Designing a minibinder against a Zunongwangia thioredoxin family protein

The target is a thioredoxin family protein from Zunongwangia, possibly a single domain of it: MSKFGELVGSNVPVLIDFYTEWNEASVKMHPILRDVASAIGDKAKVIKIDVDKNTQLAEALRVKGLPTLMIYKRGEMMWRKSGEQNAEAILSRLEEYA

The starting binder: SESEDEAYNIVIRFFVQLDRVLESGEDENAKEKIQSILSSMKRFVYENGGGDLERLFKAFLRLLLNGDDDDDDIEIYNDEEEEEEKQ

A model of the two together, with the target as the first chain:
């Protein structure tokens, strides 16, 4: 069983941060998403996937700009957005799908 | 477009179903279920234009066949808050 399949099939929303260590905007999202994870608690999972280590998956999901955020629930992509996002916008989306 | 997003979601749902069948392992009919899901997914990809959906289908197949060894690359933020930088 793949970890990705388990996560996107989850009954709680799963926020995925597609990032790289070399992208400045992507790295800026780490503390923001850490704050999101603290605030949302058990209502959602917040994960990160290194695009350089997962190039085939990122390409298949059409990850073009970084950072790219996606929210999955029960095997469906509920939302995606490229570029920096603030914690309040992300929390509002996660609460909507929780 | 929303119709393309819907097609992507359908292929992702096939992937999730297939992944769950592989995990169960206990079902005597698991091979037949896998073939049925793969056939349905292949047919759906053909009927809905191929191209990018076919690339997604192939990427998911690679994940199922080879992906367990690389799952450590997925990190969970909910577990990363143990330490803060000291002042």
């Amino acid at each position: 069983m793949s970890k990705f399949g388990e996560l996107v099939g989850s009954n709680v929303p799963v926020l995925i941060d597609f990032y790289t260590e070399w992208n400045e905007a992507s790295v800026k999202m780490h503390p923001i998403l850490r704050d999101v994870a603290s605030a949302i608690g058990d209502k959602a999972k917040v994960i990160k996937i290194d695009v350089d280590k997962n190039t085939q998956l990122a390409e298949a999901l059409r990850v073009k700009g970084l950072p790219t955020l996606m929210i999955y629930k029960r095997g469906e992509m509920m939302w995606r957005k490229s570029g920096e996002q603030n914690a309040e916008a992300i929390l509002s989306r996660l609460e909507e799908y929780a | 477009s929303e119709s393309e997003d819907e097609a992507y979601n359908i292929v992702i749902r096939f992937f999730v179903q297939l992944d769950r069948v592989l995990e169960s392992g206990e079902d005597e009919n698991a091979k037949e279920k896998i073939q049925s899901i793969l056939s349905s997914m292949k047919r759906f990809v053909y009927e809905n234009g191929g191209g990018d959906l076919e690339r997604l289908f192939k990427a998911f197949l690679r994940l199922l066949l080879n992906g367990d060894d690389d799952d450590d690359d997925i990190e969970i933020y909910n577990d990363e808050e143990e330490e803060e930088e000291k002042q």

All structures here, and all verdicts on whether binding rises, falls or holds, are computed rather than measured.

Q: In the binder's first helix, Arg13 forms a salt bridge with target Glu76, while Glu80 in the tail pairs with target Lys48. What does Arg13Tyr/Glu80Gln do?

A: It scores below the starting design, which stays as the working design. The model cannot place the variant reliably. Both substitutions remove a charge partner, so either could be responsible.

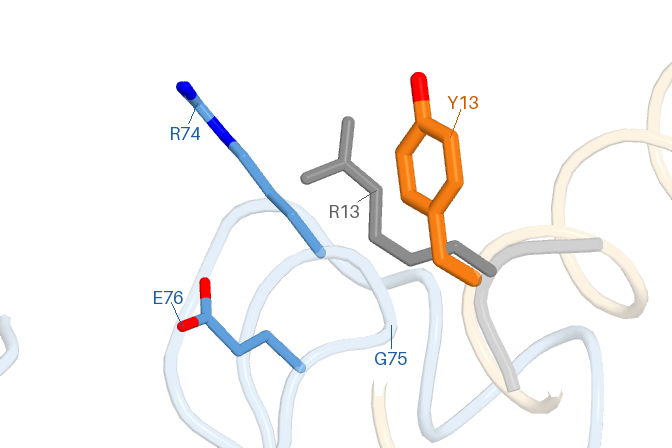
Arg13Tyr near target Arg74, Gly75 and Glu76, with the old side chain gray, the new one orange and target residues blue. The close-ups each come from a single predicted structure, whose polar contacts are dashed; some don't hold up in repeat predictions, and the text doesn't count them.

Q: Binder Asp71 touches target Ser2 and Lys3, and Ile76 lies against target Ile47. Tyr77 hydrogen-bonds to target Asp17 and His30 and packs widely around Leu33. How does Asp71Asn/Ile76Val/Tyr77Leu fare?

A: It ranks about level and is not kept. Leu77 loses the tyrosine's side-chain hydrogen bonds but still meets target Leu33, Val46 and Lys48, while binder Asn78 gains contacts. Those hydrogen bonds may be dispensable.

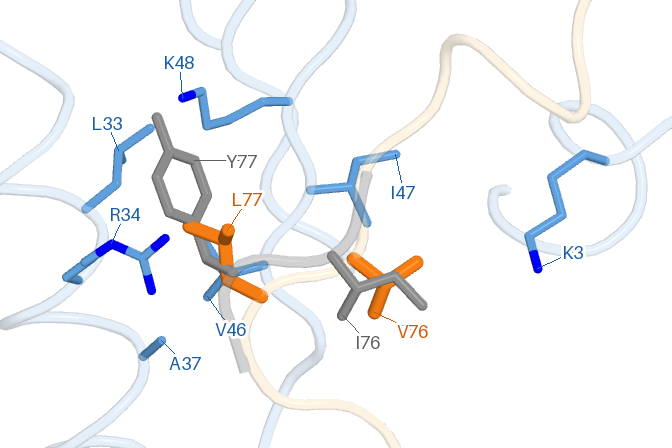
Tyr77Leu and Ile76Val beside target Leu33, Val46, Ile47 and Lys48.

Q: Binder Arg13 pairs with target Glu76, and Ala59 in the third helix only grazes target Gln56 and Ala60. What about Arg13Lys/Ala59Val?

A: The pair is predicted to bind better and becomes the working design. Lys13 keeps the salt bridge and adds contact with target Gly75, while Val59 packs against target Gln56, Leu57 and Ala60. A closer fit at either site could explain the gain.

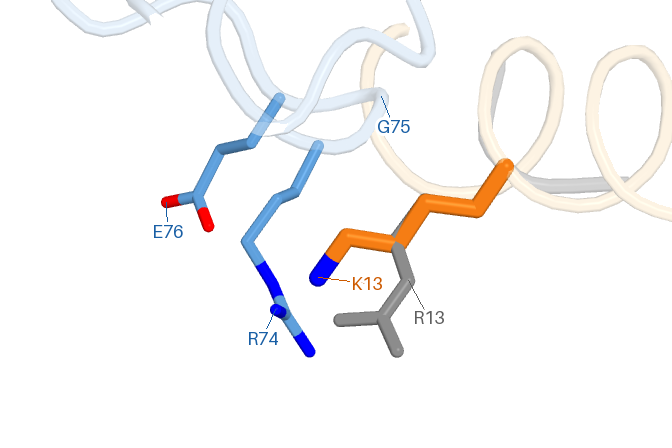
Arg13Lys beside target Arg74, Gly75 and Glu76.

Q: Binder Val16 rests on target Gly9, and Val59 on target Gln56, Leu57 and Ala60. What follows from Val16Glu/Val59Pro?

A: The modelled interaction gets much weaker, with no dependable placement of the binder. Glutamate brings charge to a nonpolar contact, and proline tends to disrupt a helix. Either might suffice.

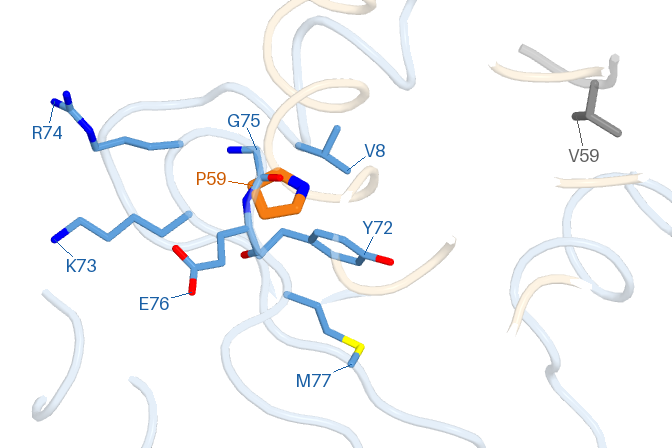
Val59Pro, with the variant laid onto the earlier design's pose and target Val8 and Tyr72 through Met77 drawn.

Q: Binder Asp19, in the first helix, touches target Met1 and hydrogen-bonds to the backbone of target Ser2. Does Asp19Asn matter?

A: It comes out far ahead in the prediction and is carried forward. Asn19 keeps both contacts and also packs against target Ser2 and Gly5, and binder Phe15 and Val16 gain contacts too. A neutral amide probably settles against this surface more easily than a carboxylate, which is costly to strip of water.

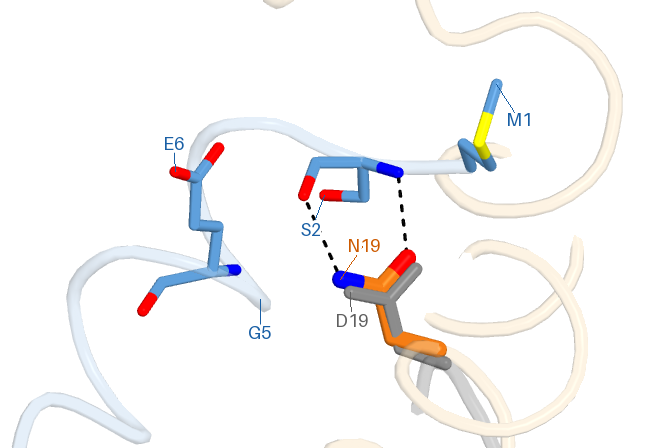
Asp19Asn among target Met1, Ser2, Gly5 and Glu6.

Q: Binder Asn9 touches target Glu76 and hydrogen-bonds to the backbone of target Met77. Ile74, in the binder's strand, contacts target Lys3, Phe4, Ile47 and Ile49. How does Asn9Arg/Ile74Val compare?

A: It ranks far worse and is dropped. Arg9 keeps the hydrogen bond but leaves target Glu76, and Val74 trades target Phe4 for Leu7. Binder Ile12 and Lys13 lose target Gly75, suggesting that the first helix shifts.

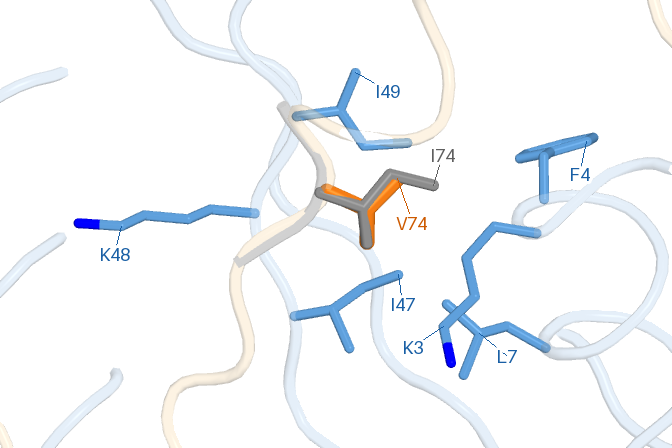
Ile74Val among target Lys3, Phe4, Leu7, Ile47 and Ile49.

Q: Binder Glu23 touches target Met1 and sits near the like charge of target Glu6. What does Glu23Lys bring?

A: Predicted binding is essentially unchanged, and the working design stands. Lys23 still touches Met1 and now forms a salt bridge with Glu6. Perhaps water screens this pair enough that it adds little.

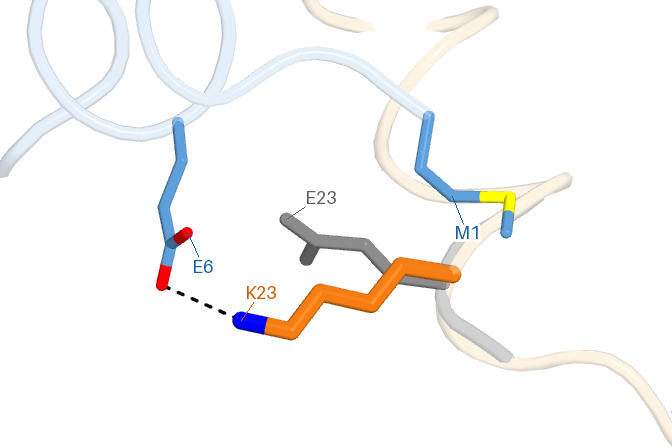
Glu23Lys beside target Met1 and Glu6.

Q: Binder Glu4 forms a salt bridge with target Arg62, and Arg55 in the third helix touches target Ala60. Where does Glu4Leu/Arg55Phe land?

A: It scores about the same and is not adopted. Leu4 packs against Arg62, whose charge binder Asp52 now meets, and Phe55 covers target Gln56, Glu59 and Ala60. Other packing in the third helix is lost, so gains and losses may cancel.

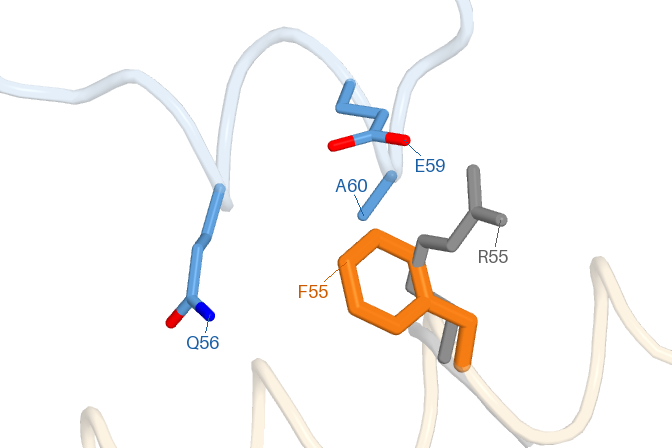
Arg55Phe beside target Gln56, Glu59 and Ala60.

Q: Binder Leu64, in the third helix, shares a backbone hydrogen bond with target Met1. What happens with Leu64Arg?

A: It is predicted to bind far worse, and no trustworthy pose emerges. Arginine could make the same backbone bond, so the contact alone does not explain this. Leucine may support the binder's own packing.

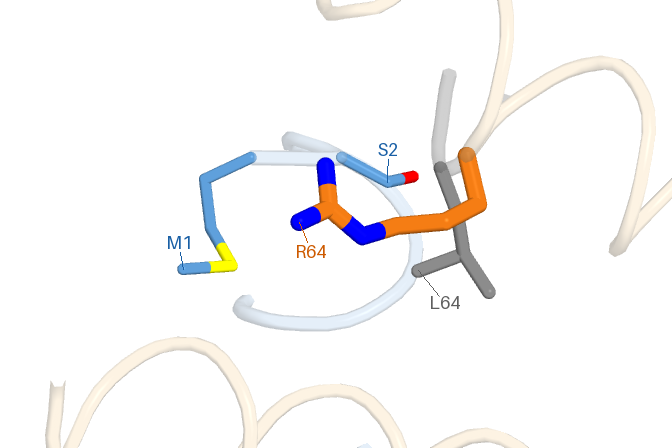
Leu64Arg near target Met1 and Ser2.

Q: Binder Glu23 lies near target Met1 and Glu6, Asp73 in the loop touches target Lys53, and Tyr77 spans target His30, Leu33 and their neighbours. What about Glu23Lys/Asp73Gly/Tyr77Leu?

A: The modelled interaction gets stronger, and all three enter the working design. Lys23 pairs with target Glu6, Leu77 packs against target Leu33, and Gly73 makes a backbone hydrogen bond with target Asp50. The other two substitutions appeared earlier in level results, so glycine's flexibility is a plausible contributor, though it is never tested alone.

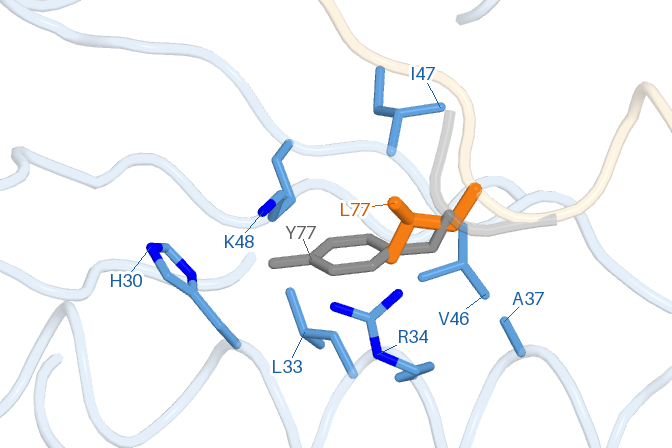
Tyr77Leu among target His30, Leu33, Arg34, Val46 and Lys48.

Q: Binder Glu4 pairs with target Arg62, and Leu63 skims target Met1, Ser2 and Leu57. Glu75 holds target Lys48 through both backbone and salt bridge. How does Glu4Leu/Leu63His/Glu75Asp do?

A: It falls far behind in the prediction. Leu4 hardly reaches Arg62, His63 lies against Leu57, and the shorter Asp75 keeps only the backbone bond. Losing two salt bridges may hurt, as may the more polar residue at 63.

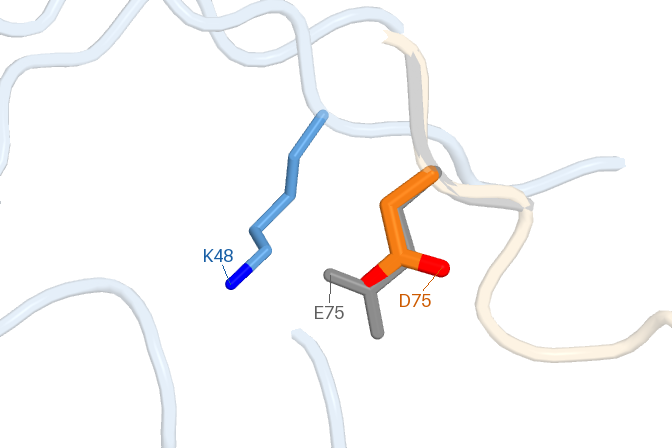
Glu75Asp beside target Lys48.

Q: Binder Asn9 contacts target Glu76 and Met77, while Val16 sits against target Val8 and Gly9. What comes of Asn9Arg/Val16Leu?

A: It scores far below the working design. Arg9 loses the hydrogen bond, and Leu16 leaves Gly9 for target Gly5 and Gly75 while keeping Val8. Binder Ile12 and Lys13 again lose Gly75, and Glu4 loses its salt bridge. Larger side chains may push this helix out of place.

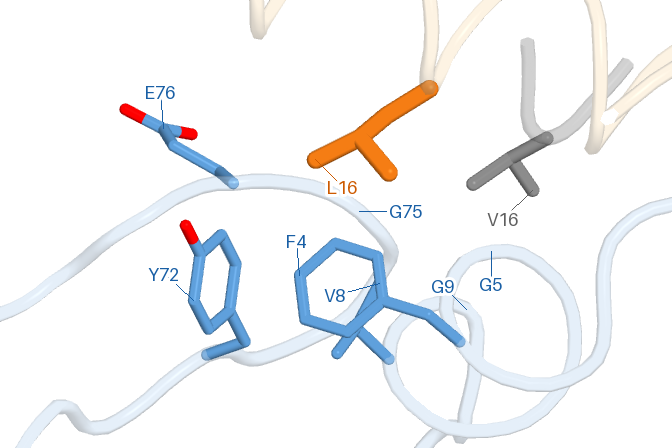
Val16Leu among target Gly5, Val8, Gly9 and Gly75.

Q: Binder Asn48, in the second helix, has no lasting target contact, and Arg55 touches target Ala60. What is the effect of Asn48Gln/Arg55Phe?

A: The variant ranks better and becomes the working design. Gln48 also makes no lasting contact, while Phe55 lies across target Glu59 and Ala60. The ring may add useful packing, but it gave no net gain alongside Glu4Leu, and an indirect effect of Gln48 remains possible.

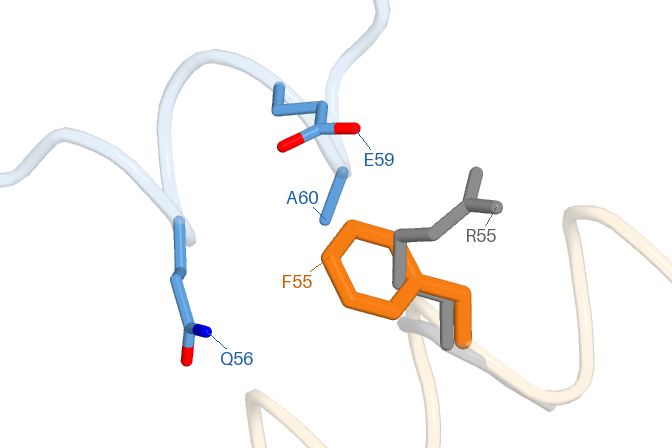
Arg55Phe near target Gln56, Glu59 and Ala60.

Q: Binder Leu64 still shares its backbone bond with target Met1. How does Leu64Arg fare in this updated background?

A: It is again predicted to bind far worse. Arg64 only brushes Met1, binder Phe15 loses target Phe4, and Asn19 loses packing with target Ser2 and Gly5. Leucine seems to help hold this whole patch together.

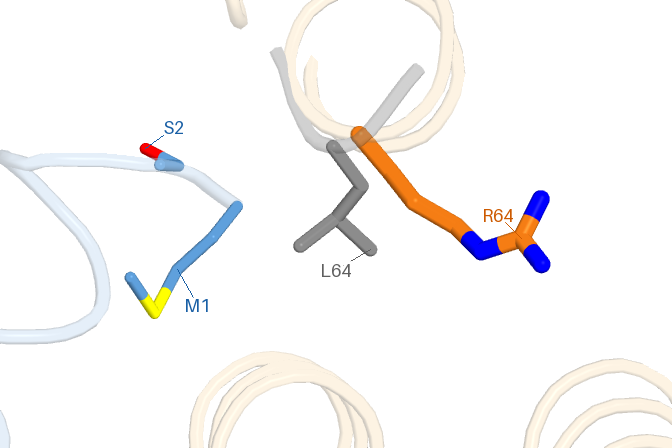
Leu64Arg beside target Met1 and Ser2.

Q: Binder Tyr8 rests on target Arg62, Leu63 on target Leu57, and Leu77 on target Leu33, Val46 and Lys48. What about Tyr8Glu/Leu63Phe/Leu77Met?

A: The modelled interaction gets much weaker. Yet Glu8 gains a salt bridge with Arg62, Phe63 reaches target Phe4, and Met77 reaches target Arg34. Binder Leu64 loses its bond to target Met1, possibly through crowding, but the contacts do not clearly account for the drop.

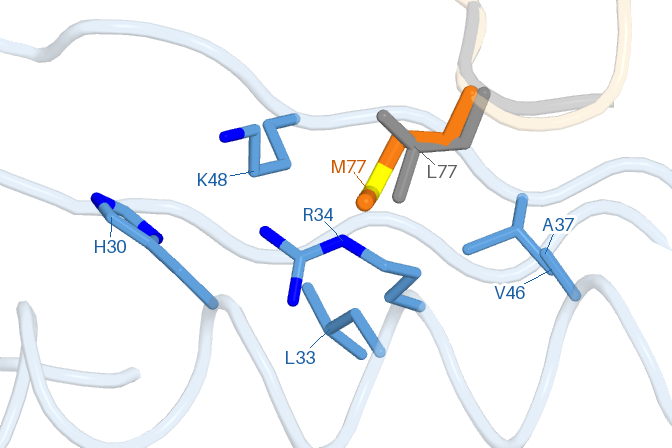
Leu77Met among target Leu33, Arg34, Val46 and Lys48.

Q: Binder Phe60 packs against target Phe4, and Asp71 now forms a salt bridge with target Lys53. Where does Phe60Gln/Asp71Gln rank?

A: It ranks far worse. Gln60 makes no lasting target contact, Gln71 turns to target Lys3, and binder Asp72 loses its salt bridge to that lysine. Lost aromatic packing and lost charge pairing are both plausible causes.

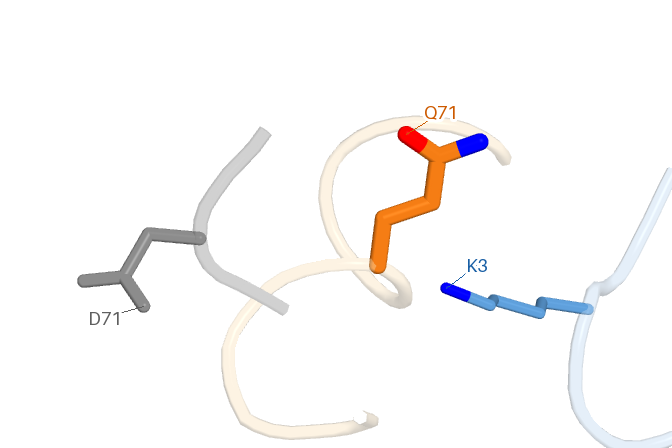
Asp71Gln near target Lys3, with the old binder laid onto the new pose.

Q: Binder Phe15 covers target Ser2, Phe4 and Gly5, and Leu63 touches target Leu57. What does Phe15Ser/Leu63Glu do?

A: It comes out far behind in the prediction. Ser15 loses the ring's contacts, Glu63 hydrogen-bonds to Ser2 instead of packing, and binder Leu64 loses target Met1. One polar bond probably cannot replace that hydrophobic surface.

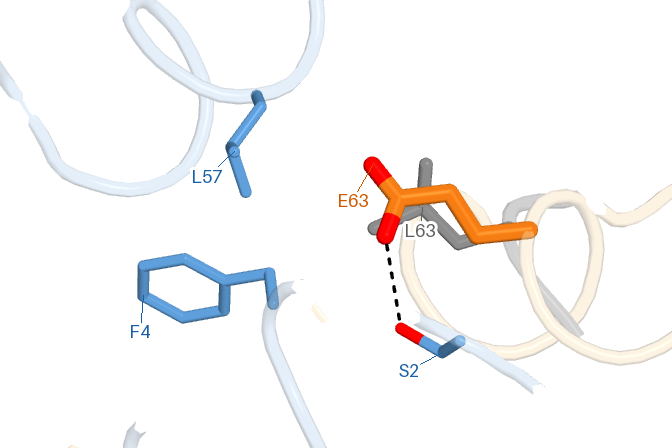
Leu63Glu near target Ser2, Phe4 and Leu57.

The best design overall carries Arg13Lys/Asp19Asn/Glu23Lys/Asn48Gln/Arg55Phe/Ala59Val/Asp73Gly/Tyr77Leu. It scores far above the start, and its predicted interface is confident.

Its sequence: SESEDEAYNIVIKFFVQLNRVLKSGEDENAKEKIQSILSSMKRFVYEQGGGDLEFLFKVFLRLLLNGDDDDDGIEILNDEEEEEEKQ

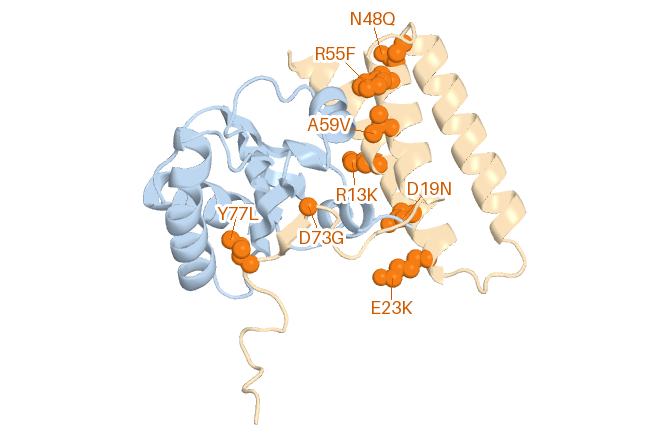
The whole final complex, with the target pale blue, the binder pale orange and side chains that differ from the start as orange spheres.

What does this target want? Around its N-terminus and Phe4, the predictions favor hydrophobic binder residues, Phe15, Phe60, Leu63 and Leu64, together with neutral Asn19. The clearest evidence comes from single substitutions: asparagine over aspartate at 19, and leucine over arginine at 64. Elsewhere they favor compact Asn9 and Val16 in the first helix, and nonpolar Phe55 and Val59 over target Ala60, though these are only tested in combination.

The favored design also runs a backbone along target Val46 to Asp50, using Gly73, Glu75 and Leu77, with Ile74 and Ile76 supplying hydrophobic packing. Binder Glu4, Asp71, Asp72 and Glu75 meet the target's basic side chains, and binder Lys13 meets target Glu76.

The predictions argue against adding charge to the hydrophobic patch, enlarging the close-fitting residues of the first helix, or putting proline in the third. A new salt bridge or an extra contact does not by itself ensure better predicted binding.